# Side-chain changes in a minibinder against a HigA family antidote protein

The binder covered a surface formed by the target's N-terminal loop, the helix that follows it and a second helix further along the chain. This surface had a nonpolar centre of proline and leucine side chains, bordered by charged residues. The target was a HigA family addiction module antidote protein from Verrucomicrobiae, and the binder was a helical protein of 64 residues.

Target sequence: MNLKTNPAAGLIHDELEARGIAASRAAEGMHIPRSRLSDIFGGRKGVSVDTALRIERYLGISASLLMRLQADFDLSKATREKGAELKRTIKPLTV

Starting binder sequence: MPIDPAELRRAARRMARRFDLDEDVLRRAAEELRRGRPVSEALAPLSDGLAEYFYRLFERLRAR

In silico complex, binder last:
């Protein structure tokens, strides 16, 4: 998979839209800065464990699901950026 | 109620474009779900997280 957009951010955005909740109201209810949600939706920040737990409490989205989606994105990005170098420099353990 | 095949196809294409996923993979998965193939088989090409996300989309369409 070649994820260029963070699906954790997408899922959060979709849930707020489906429920008709403004992002500013959601940030207030989660006790996080408005800028944090804006940065997540804009792709400038990922979803941290702390933020995932606050979202789970507020919206009911599994924090585990959010973190798995975030990991998919982080792994895809890191593989694209570092994969060839790691393959060249790190040898698999044989025994 | 059965899902409109065209609506499901459009939803799969929209998600594929949004996250730069392989559109053919999502289109095939959507068709298999529509035909009643077990979720674990239909969504096998996706990671566990993306499979759960796509299944939530599918369920929302079916509930209409």
């Amino acid at each position: 998979m070649n994820l260029k957009t963070n699906p954790a951010a997408g899922l959060i955005h979709d849930e707020l839209e489906a429920r008709g909740i403004a992002a500013s109201r959601a940030a207030e209810g989660m006790h996080i800065p408005r800028s944090r949600l804006s940065d997540i939706f804009g792709g400038r920040k990922g979803v941290s464990v702390d933020t995932a737990l606050r979202i789970e409490r507020y919206l009911g989205i599994s924090a585990s699901l959010l973190m798995r989606l975030q990991a998919d994105f982080d792994l895809s990005k890191a593989t694209r950026e570092k994969g060839a170098e790691l393959k060249r420099t790190i040898k698999p353990l044989t025994v | 109620m059965p899902i409109d095949p065209a609506e499901l196809r459009r939803a799969a294409r929209r998600m594929a474009r949004r996250f730069d996923l392989d559109e053919d993979v999502l289109r095939r998965a959507a068709e298999e779900l529509r035909r009643g193939r077990p979720v674990s088989e239909a969504l096998a090409p996706l990671s566990d997280g993306l499979a759960e996300y796509f299944y939530r989309l599918f369920e929302r369409l079916r509930a209409r």

All structures and effects on binding described here were computed, not measured. Each trial introduced mutations into the parent sequence, meaning the best binder up to that point, and was compared with it. Mutations were carried forward only where stated.

## Trial 1

Arg18Gly and Phe19Tyr, in the binder's first helix, were combined with Leu46Met, at a loop position without steady target contact. Arg18 had hydrogen-bonded to target Thr5 and Gly10 and formed a salt bridge with Asp14, while Phe19 lay against target Thr5, Asn6, Pro7 and Gly10.

The set was predicted to be deleterious, and no reliable binding pose emerged. Glycine removes the charged side chain and tends to destabilize helices, which may have contributed.

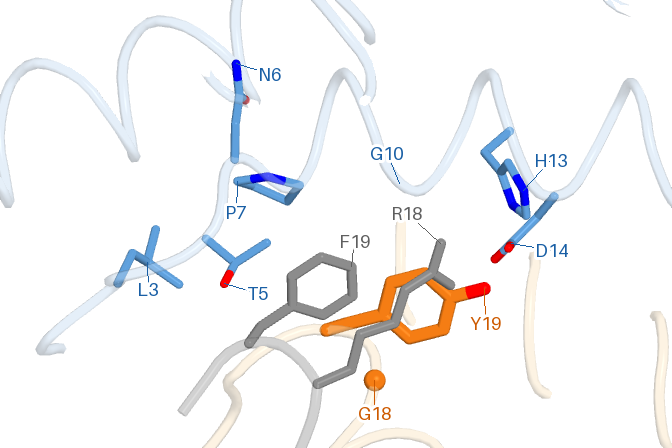
Phe19Tyr and Arg18Gly, overlaid on the parent's pose near target Thr5, Pro7, Gly10 and Asp14, with old side chains gray, new ones orange and target residues blue. In every panel, a dashed line is a polar contact in that particular model; some don't hold up in repeat predictions, and the text doesn't count them.

## Trial 2

Ser47Val replaced a loop serine that hydrogen-bonded to target Asp72. Gly49Asp altered a helix 4 glycine that grazed target Leu65, Arg68, Leu69 and Asp72.

The result was a large predicted loss, with the binder's placement left uncertain. Valine has no hydroxyl to offer target Asp72, and a new carboxylate nearby could have repelled it.

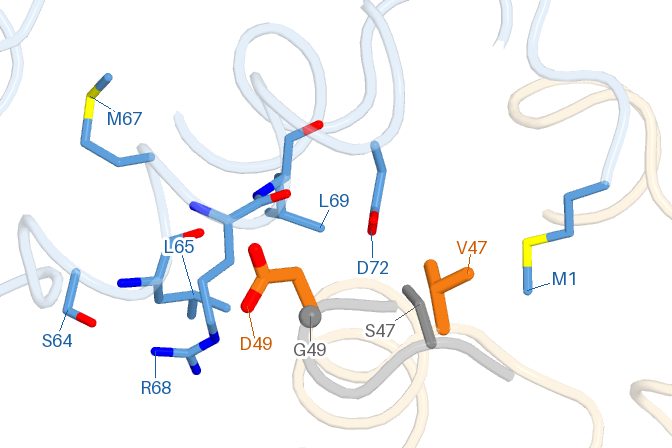
Gly49Asp and Ser47Val, overlaid on the parent's pose near target Arg68, Leu69 and Asp72.

## Trial 3

Leu50Ile and Arg60His both lay in helix 4. Leu50 had packed against target Met1, Leu3, Pro7 and Leu69, and Arg60 had formed a salt bridge with target Glu15.

Predicted affinity was lower. Ile50 kept its predecessor's contacts except target Leu3, whereas His60 made no steady contact. Histidine is shorter than arginine and mostly uncharged, so the missing salt bridge was a plausible cause.

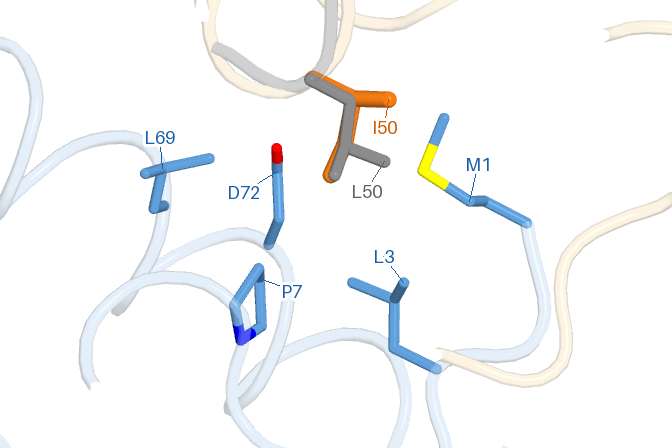
Leu50Ile beside target Met1, Leu3, Pro7 and Leu69.

## Trial 4

Phe19Tyr added a hydroxyl to the ring lying on target Thr5, Asn6, Pro7 and Gly10. It came with two loop mutations: Pro45Ile, at a position without steady contact, and Ser47Pro, at the hydrogen-bond partner of target Asp72.

Together they were predicted to be harmful. Tyr19 touched target Leu3, Thr5 and Pro7, and binder Arg18 lost its hydrogen bond to the target Gly10 backbone. Pro47 rested on target Met1 but could not bond to Asp72. That loss, or a reshaping of the loop, may have been responsible.

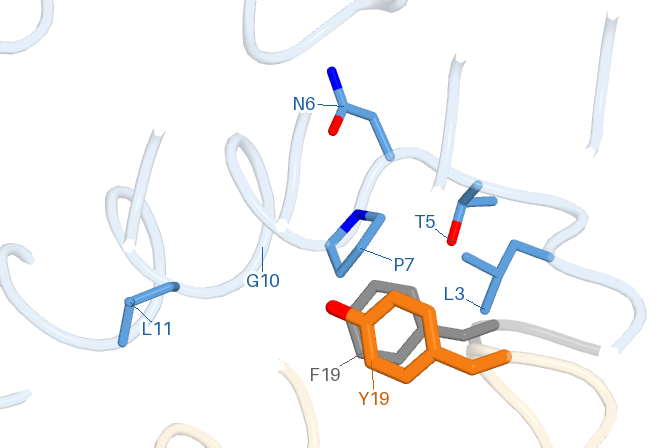
Phe19Tyr beside target Leu3, Thr5, Asn6 and Pro7.

## Trial 5

Arg18Leu replaced the salt-bridge partner of target Asp14. Leu50Trp enlarged the side chain lying among target Met1, Leu3, Pro7 and Leu69.

Predicted affinity fell sharply, and no dependable complex was obtained. The indole ring was possibly too bulky for this site, and leucine could not pair with the target's aspartate.

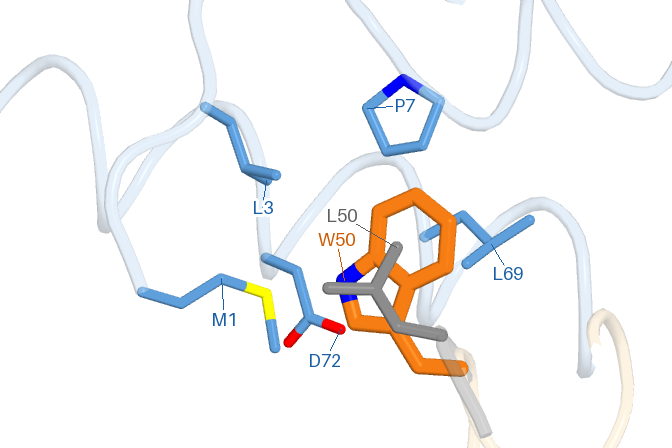
Leu50Trp beside target Met1, Leu3, Pro7 and Leu69.

## Trial 6

Arg18Lys and Leu50Met changed the same positions: the arginine engaging target Thr5, Gly10 and Asp14, and the leucine on target Met1, Leu3, Pro7 and Leu69.

The pair was predicted to be neutral. Lys18 retained only the backbone hydrogen bond to target Thr5, and Met50 touched target Met1, Pro7 and Leu69. Preserving the charge at one position and a medium nonpolar side chain at the other apparently sufficed, even without the salt bridge.

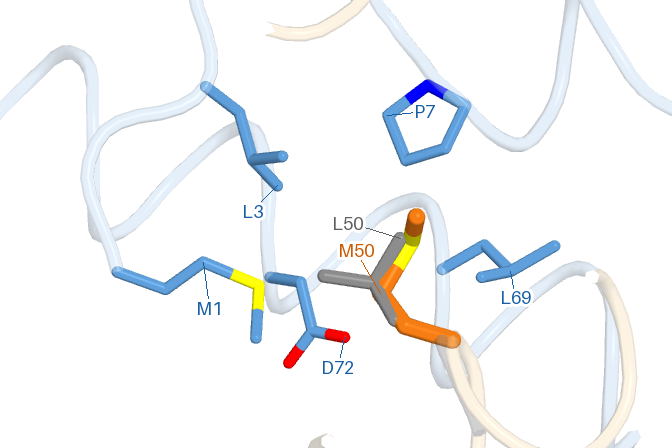
Leu50Met beside target Met1, Pro7 and Leu69.

## Trial 7

Leu50Glu, Glu52Trp and Arg60Asn all fell in helix 4. Leu50 had occupied the nonpolar patch around target Pro7 and Leu69. Glu52 had lain against target Leu65 and paired with Arg68, and Arg60 had paired with target Glu15.

This combination was predicted to be strongly deleterious, and the pose became unreliable. Placing a charge on a nonpolar patch while removing salt-bridge partners offered several possible explanations.

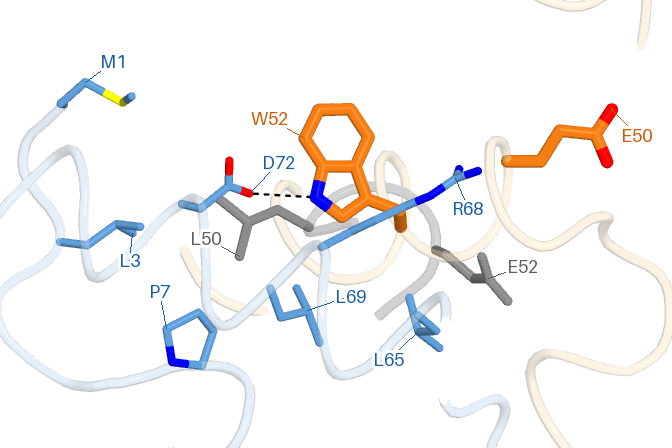
Glu52Trp and Leu50Glu beside target Pro7, Leu65, Arg68 and Leu69.

## Trial 8

Ile3Val, at a loop position without steady contact, accompanied Gly49Ala and Leu50Ile. Gly49 had only brushed the target's second helix, while Leu50 touched target Met1, Leu3, Pro7 and Leu69.

Predicted affinity was essentially unchanged. Ala49 packed against target Arg68 and Leu69, and Ile50 against Pro7 and Leu69. There seemed to be room for a methyl group at position 49, although offsetting effects could not be excluded.

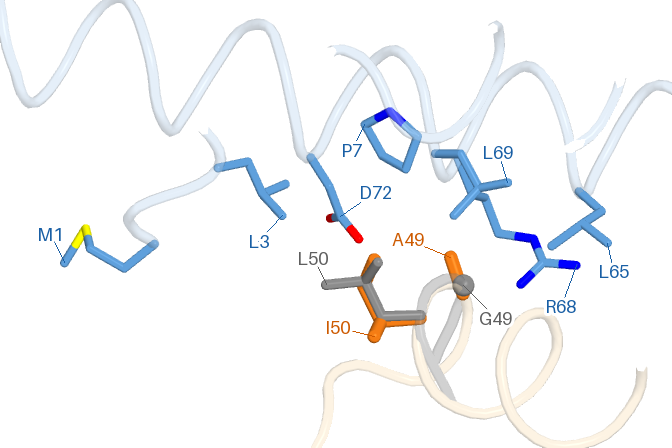
Leu50Ile and Gly49Ala beside target Pro7, Arg68 and Leu69.

## Trial 9

Leu50Ile, on the patch around target Pro7 and Leu69, was paired with Arg56Met, which replaced a helix 4 arginine lying against target Leu65.

The pair gave a predicted gain and was carried into the parent sequence. Ile50 touched target Met1, Pro7 and Leu69, while Met56 settled against target Leu11. An uncharged side chain probably suited these leucine-rich surroundings better than arginine, although neither mutation was tested alone.

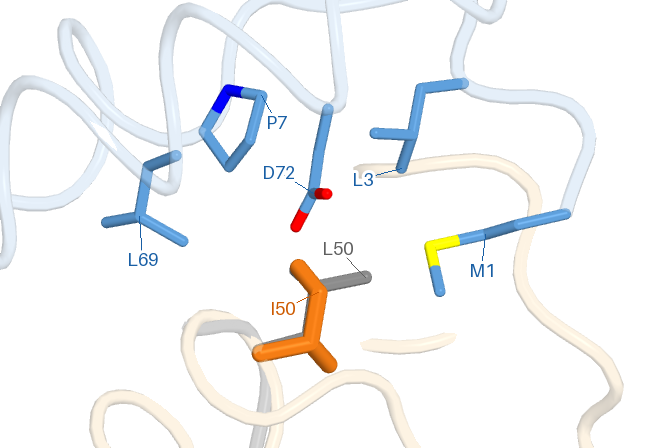
Leu50Ile beside target Met1, Pro7 and Leu69.

## Trial 10

Phe19Leu removed the ring covering target Thr5, Asn6, Pro7 and Gly10. Leu57His changed a helix 4 residue in marginal contact with target Asp14.

A large predicted loss followed, despite new contacts. Leu19 made a backbone hydrogen bond with target Lys4, His57 hydrogen-bonded to target Asp14, and binder Leu46 reached target Met1. However, Leu19 packed only against target Pro7, and binder Arg18 no longer packed against Gly10. The added bonds perhaps could not replace the ring's broad coverage.

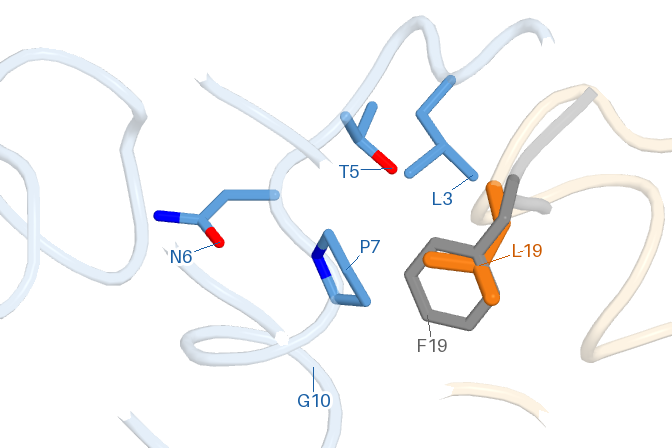
Phe19Leu beside target Thr5, Asn6, Pro7 and Gly10.

## Trial 11

Asp20Gln changed a loop residue resting on target Lys4. Ile50Lys replaced the side chain on target Met1, Pro7 and Leu69, and Leu57Asn the one bordering target Asp14.

The variant had much lower predicted affinity and no well-defined pose. As with glutamate earlier, a charge at position 50 probably suited the nonpolar patch poorly, though the other mutations may have contributed.

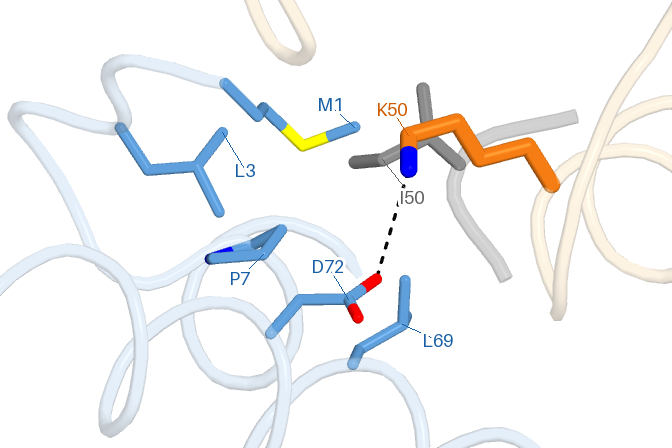
Ile50Lys beside target Met1, Pro7 and Leu69.

## Trial 12

Phe19Gly deleted the side chain lying along target Thr5 to Pro7 and Gly10. Ile50Leu restored the original residue next to target Met1, Pro7 and Leu69.

The mutations were predicted to be very harmful, and the binder could not be placed with confidence. Because leucine had been accommodated in the starting design, loss of the aromatic ring was the likelier cause.

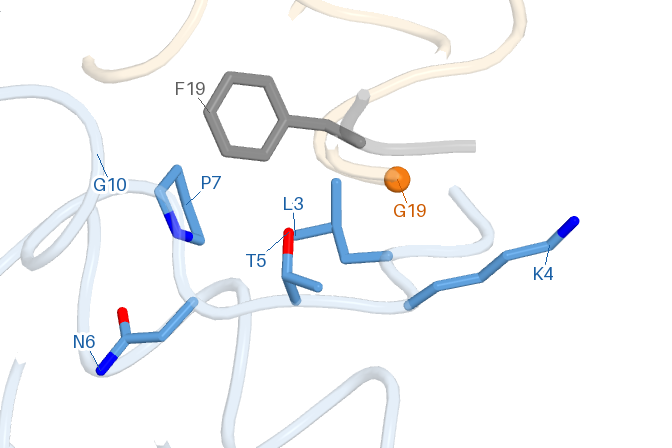
Phe19Gly beside target Thr5, Asn6, Pro7 and Gly10.

## Trial 13

Asp20Lys reversed the charge of the residue touching target Lys4. Gly49Ala added a methyl group where glycine had skimmed target Leu65, Arg68, Leu69 and Asp72.

Predicted affinity dropped steeply. Lys20 still touched target Lys4, Ala49 packed against target Arg68 and Leu69, and binder Arg18 lost its hydrogen bond to the target Gly10 backbone. Since Ala49 had been tolerated in trial 8, repulsion between the two lysines was the more plausible explanation.

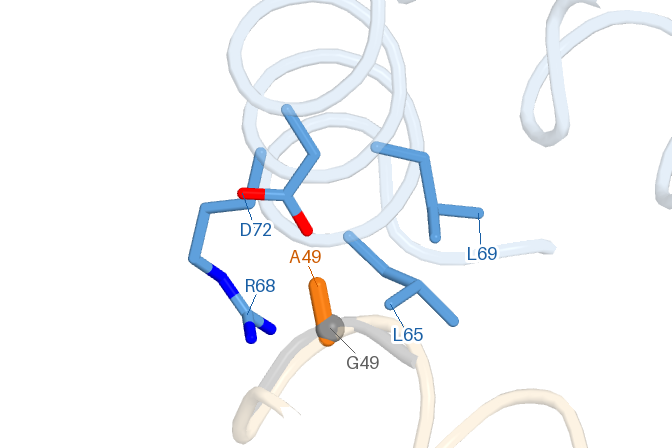
Gly49Ala beside target Leu65, Arg68, Leu69 and Asp72.

## Trial 14

Asp20Met, Glu52Ile, Tyr53Arg and Leu57Asn were introduced together. Asp20 had touched target Lys4, Glu52 had paired with target Arg68, and Leu57 had bordered target Asp14. Tyr53, in helix 4, had packed against target Pro7, Gly10, Leu11 and Leu69, with hydrogen bonds to Asp14 and the backbone of Gly10 and Leu11.

The predicted loss was large, and no trustworthy pose remained. Arginine was unlikely to reproduce the tyrosine's combined packing and hydrogen bonding, but the four mutations could not be separated.

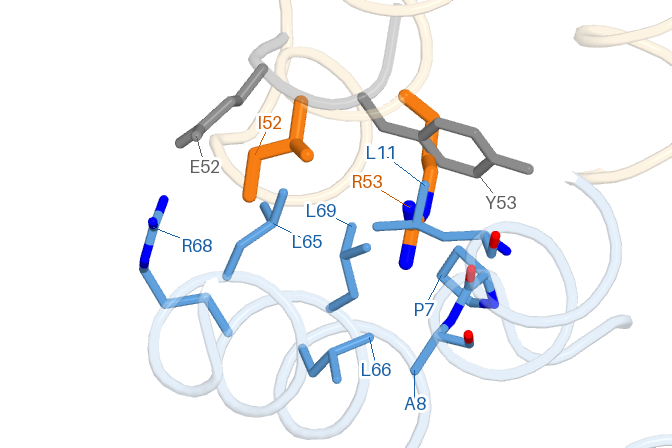
Tyr53Arg and Glu52Ile, overlaid on the parent's pose near target Pro7, Leu11, Arg68 and Leu69.

## Trial 15

Leu8Ala, at a helix 1 position without steady contact, was combined with Phe19Tyr, Asp20Asn and Leu57Ile. Phe19 had covered target Thr5 to Pro7 and Gly10, Asp20 had rested on target Lys4, and Leu57 had grazed target Asp14.

The set was predicted to be beneficial and entered the parent sequence. Tyr19 packed along target Thr5 to Pro7, while Asn20 stayed on target Lys4 and added a hydrogen bond to the Asn2 backbone. Ala8 and Ile57 made no steady contact, and binder Tyr53 lost its contacts with target Gly10. The new bond may have helped secure the target's N-terminal loop. Tyr19 had also appeared in two predicted losses, so its own contribution was unclear.

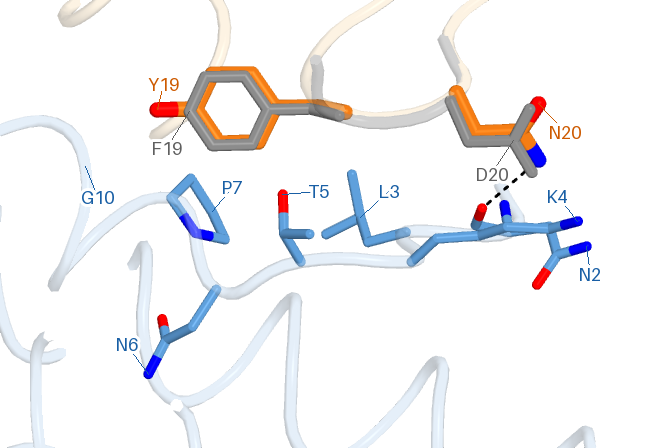
Phe19Tyr and Asp20Asn beside target Asn2, Lys4, Thr5 and Pro7.

## Trial 16

Asp24Arg, in helix 2, and Arg62Ala, in helix 4, altered charged residues that had no steady contact with the target.

They were predicted to be harmless but brought no advantage. The new side chains also stayed clear of the target, which probably explained the tolerance.

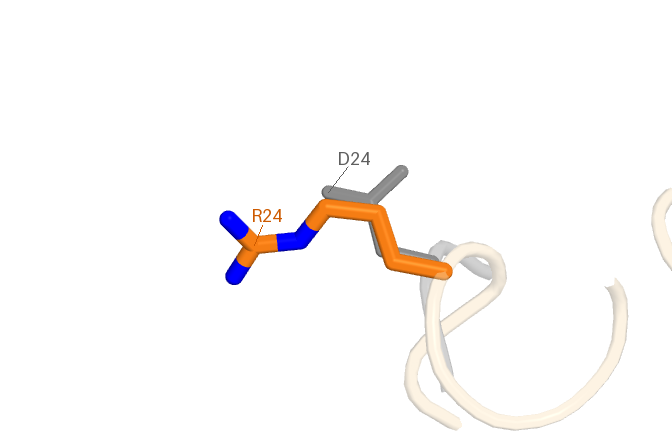
Asp24Arg, with no target residue close enough to be drawn.

## Trial 17

Tyr19Asp and Leu21Ala changed residues lying on the target's N-terminal segment, at Thr5 to Pro7 and at Met1 and Leu3, respectively. Asp48Glu lengthened a helix 4 side chain barely reaching target Arg68, and Arg60Gln replaced the partner of target Glu15.

Predicted affinity was far lower, with no convincing pose. The simultaneous loss of the ring, nonpolar bulk and a salt bridge probably removed too much of the interface.

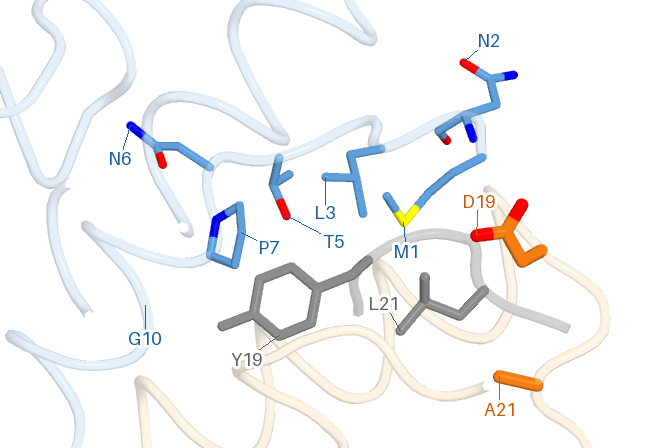
Tyr19Asp and Leu21Ala, overlaid on the parent's pose near target Met1, Leu3, Thr5 and Pro7.

## Trial 18

Met15Phe, in helix 1, and Arg64Gln, at the C terminus, changed residues without steady target contact. Arg18Lys shortened the basic side chain that engaged target Thr5, Gly10 and Asp14.

The combination was predicted to be helpful and became the parent sequence. Lys18 kept only the salt bridge with target Asp14, and binder Tyr53 regained its hydrogen bond to the target Gly10 backbone. Phe15 and Gln64 made no steady contact. Lysine had been part of a neutral pair in trial 6, and the contacts did not clearly explain the gain.

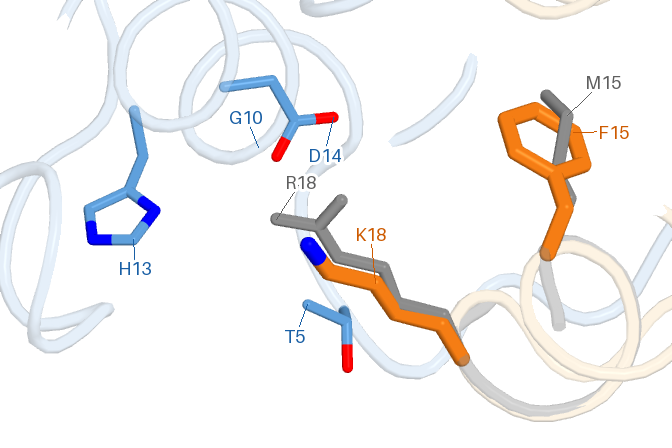
Arg18Lys and Met15Phe near target Thr5, Gly10, His13 and Asp14.

## Trial 19

Ile3Val and Val39Met, the latter in helix 3, lay away from the interface. Asp48Pro replaced the residue that lightly touched target Arg68.

No appreciable change in affinity was predicted, and the parent sequence was retained. None of the new residues made steady target contact. Proline was probably tolerated because position 48 lay at the start of helix 4, where it disrupts little.

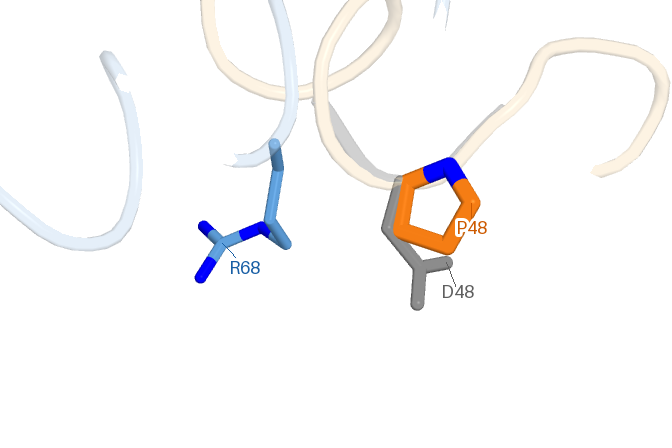
Asp48Pro beside target Arg68.

## Final design and target preferences

The best design came from trial 18 and carried Leu8Ala, Met15Phe, Arg18Lys, Phe19Tyr, Asp20Asn, Leu50Ile, Arg56Met, Leu57Ile and Arg64Gln. Its interface was modelled with confidence, and its predicted affinity was far higher than that of the starting binder.

Final binder sequence: MPIDPAEARRAARRFARKYNLDEDVLRRAAEELRRGRPVSEALAPLSDGIAEYFYMIFERLRAQ

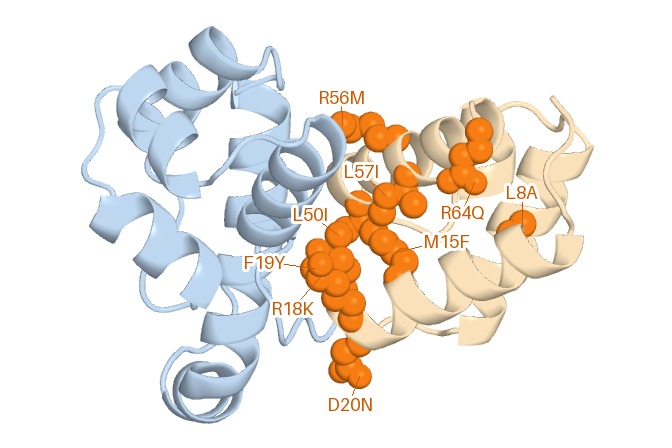
The final complex, with the target pale blue, the binder pale orange and side chains that differ from the start as orange spheres.

The predictions favored a nonpolar centre, with a medium aliphatic side chain at binder position 50 against target Pro7 and Leu69, and methionine at 56 against target Leu11. Binder Tyr53 joined this packing to hydrogen bonds with target Gly10, Leu11 and Asp14. Along the target's N-terminal segment, they favored an aromatic ring at 19, asparagine at 20 and leucine at 21.

At the rim, the preferred designs kept a basic residue at 18 for target Asp14, Ser47 for target Asp72, Glu52 for target Arg68 and Arg60 for target Glu15. Position 49 was best kept small.

Predicted losses accompanied a charge or tryptophan at 50, removal of the ring at 19 or 53, lysine at 20, aspartate at 49 and removal of the rim's polar partners. Because every trial combined mutations, these preferences were inferred from groups of changes and were not established for any single residue.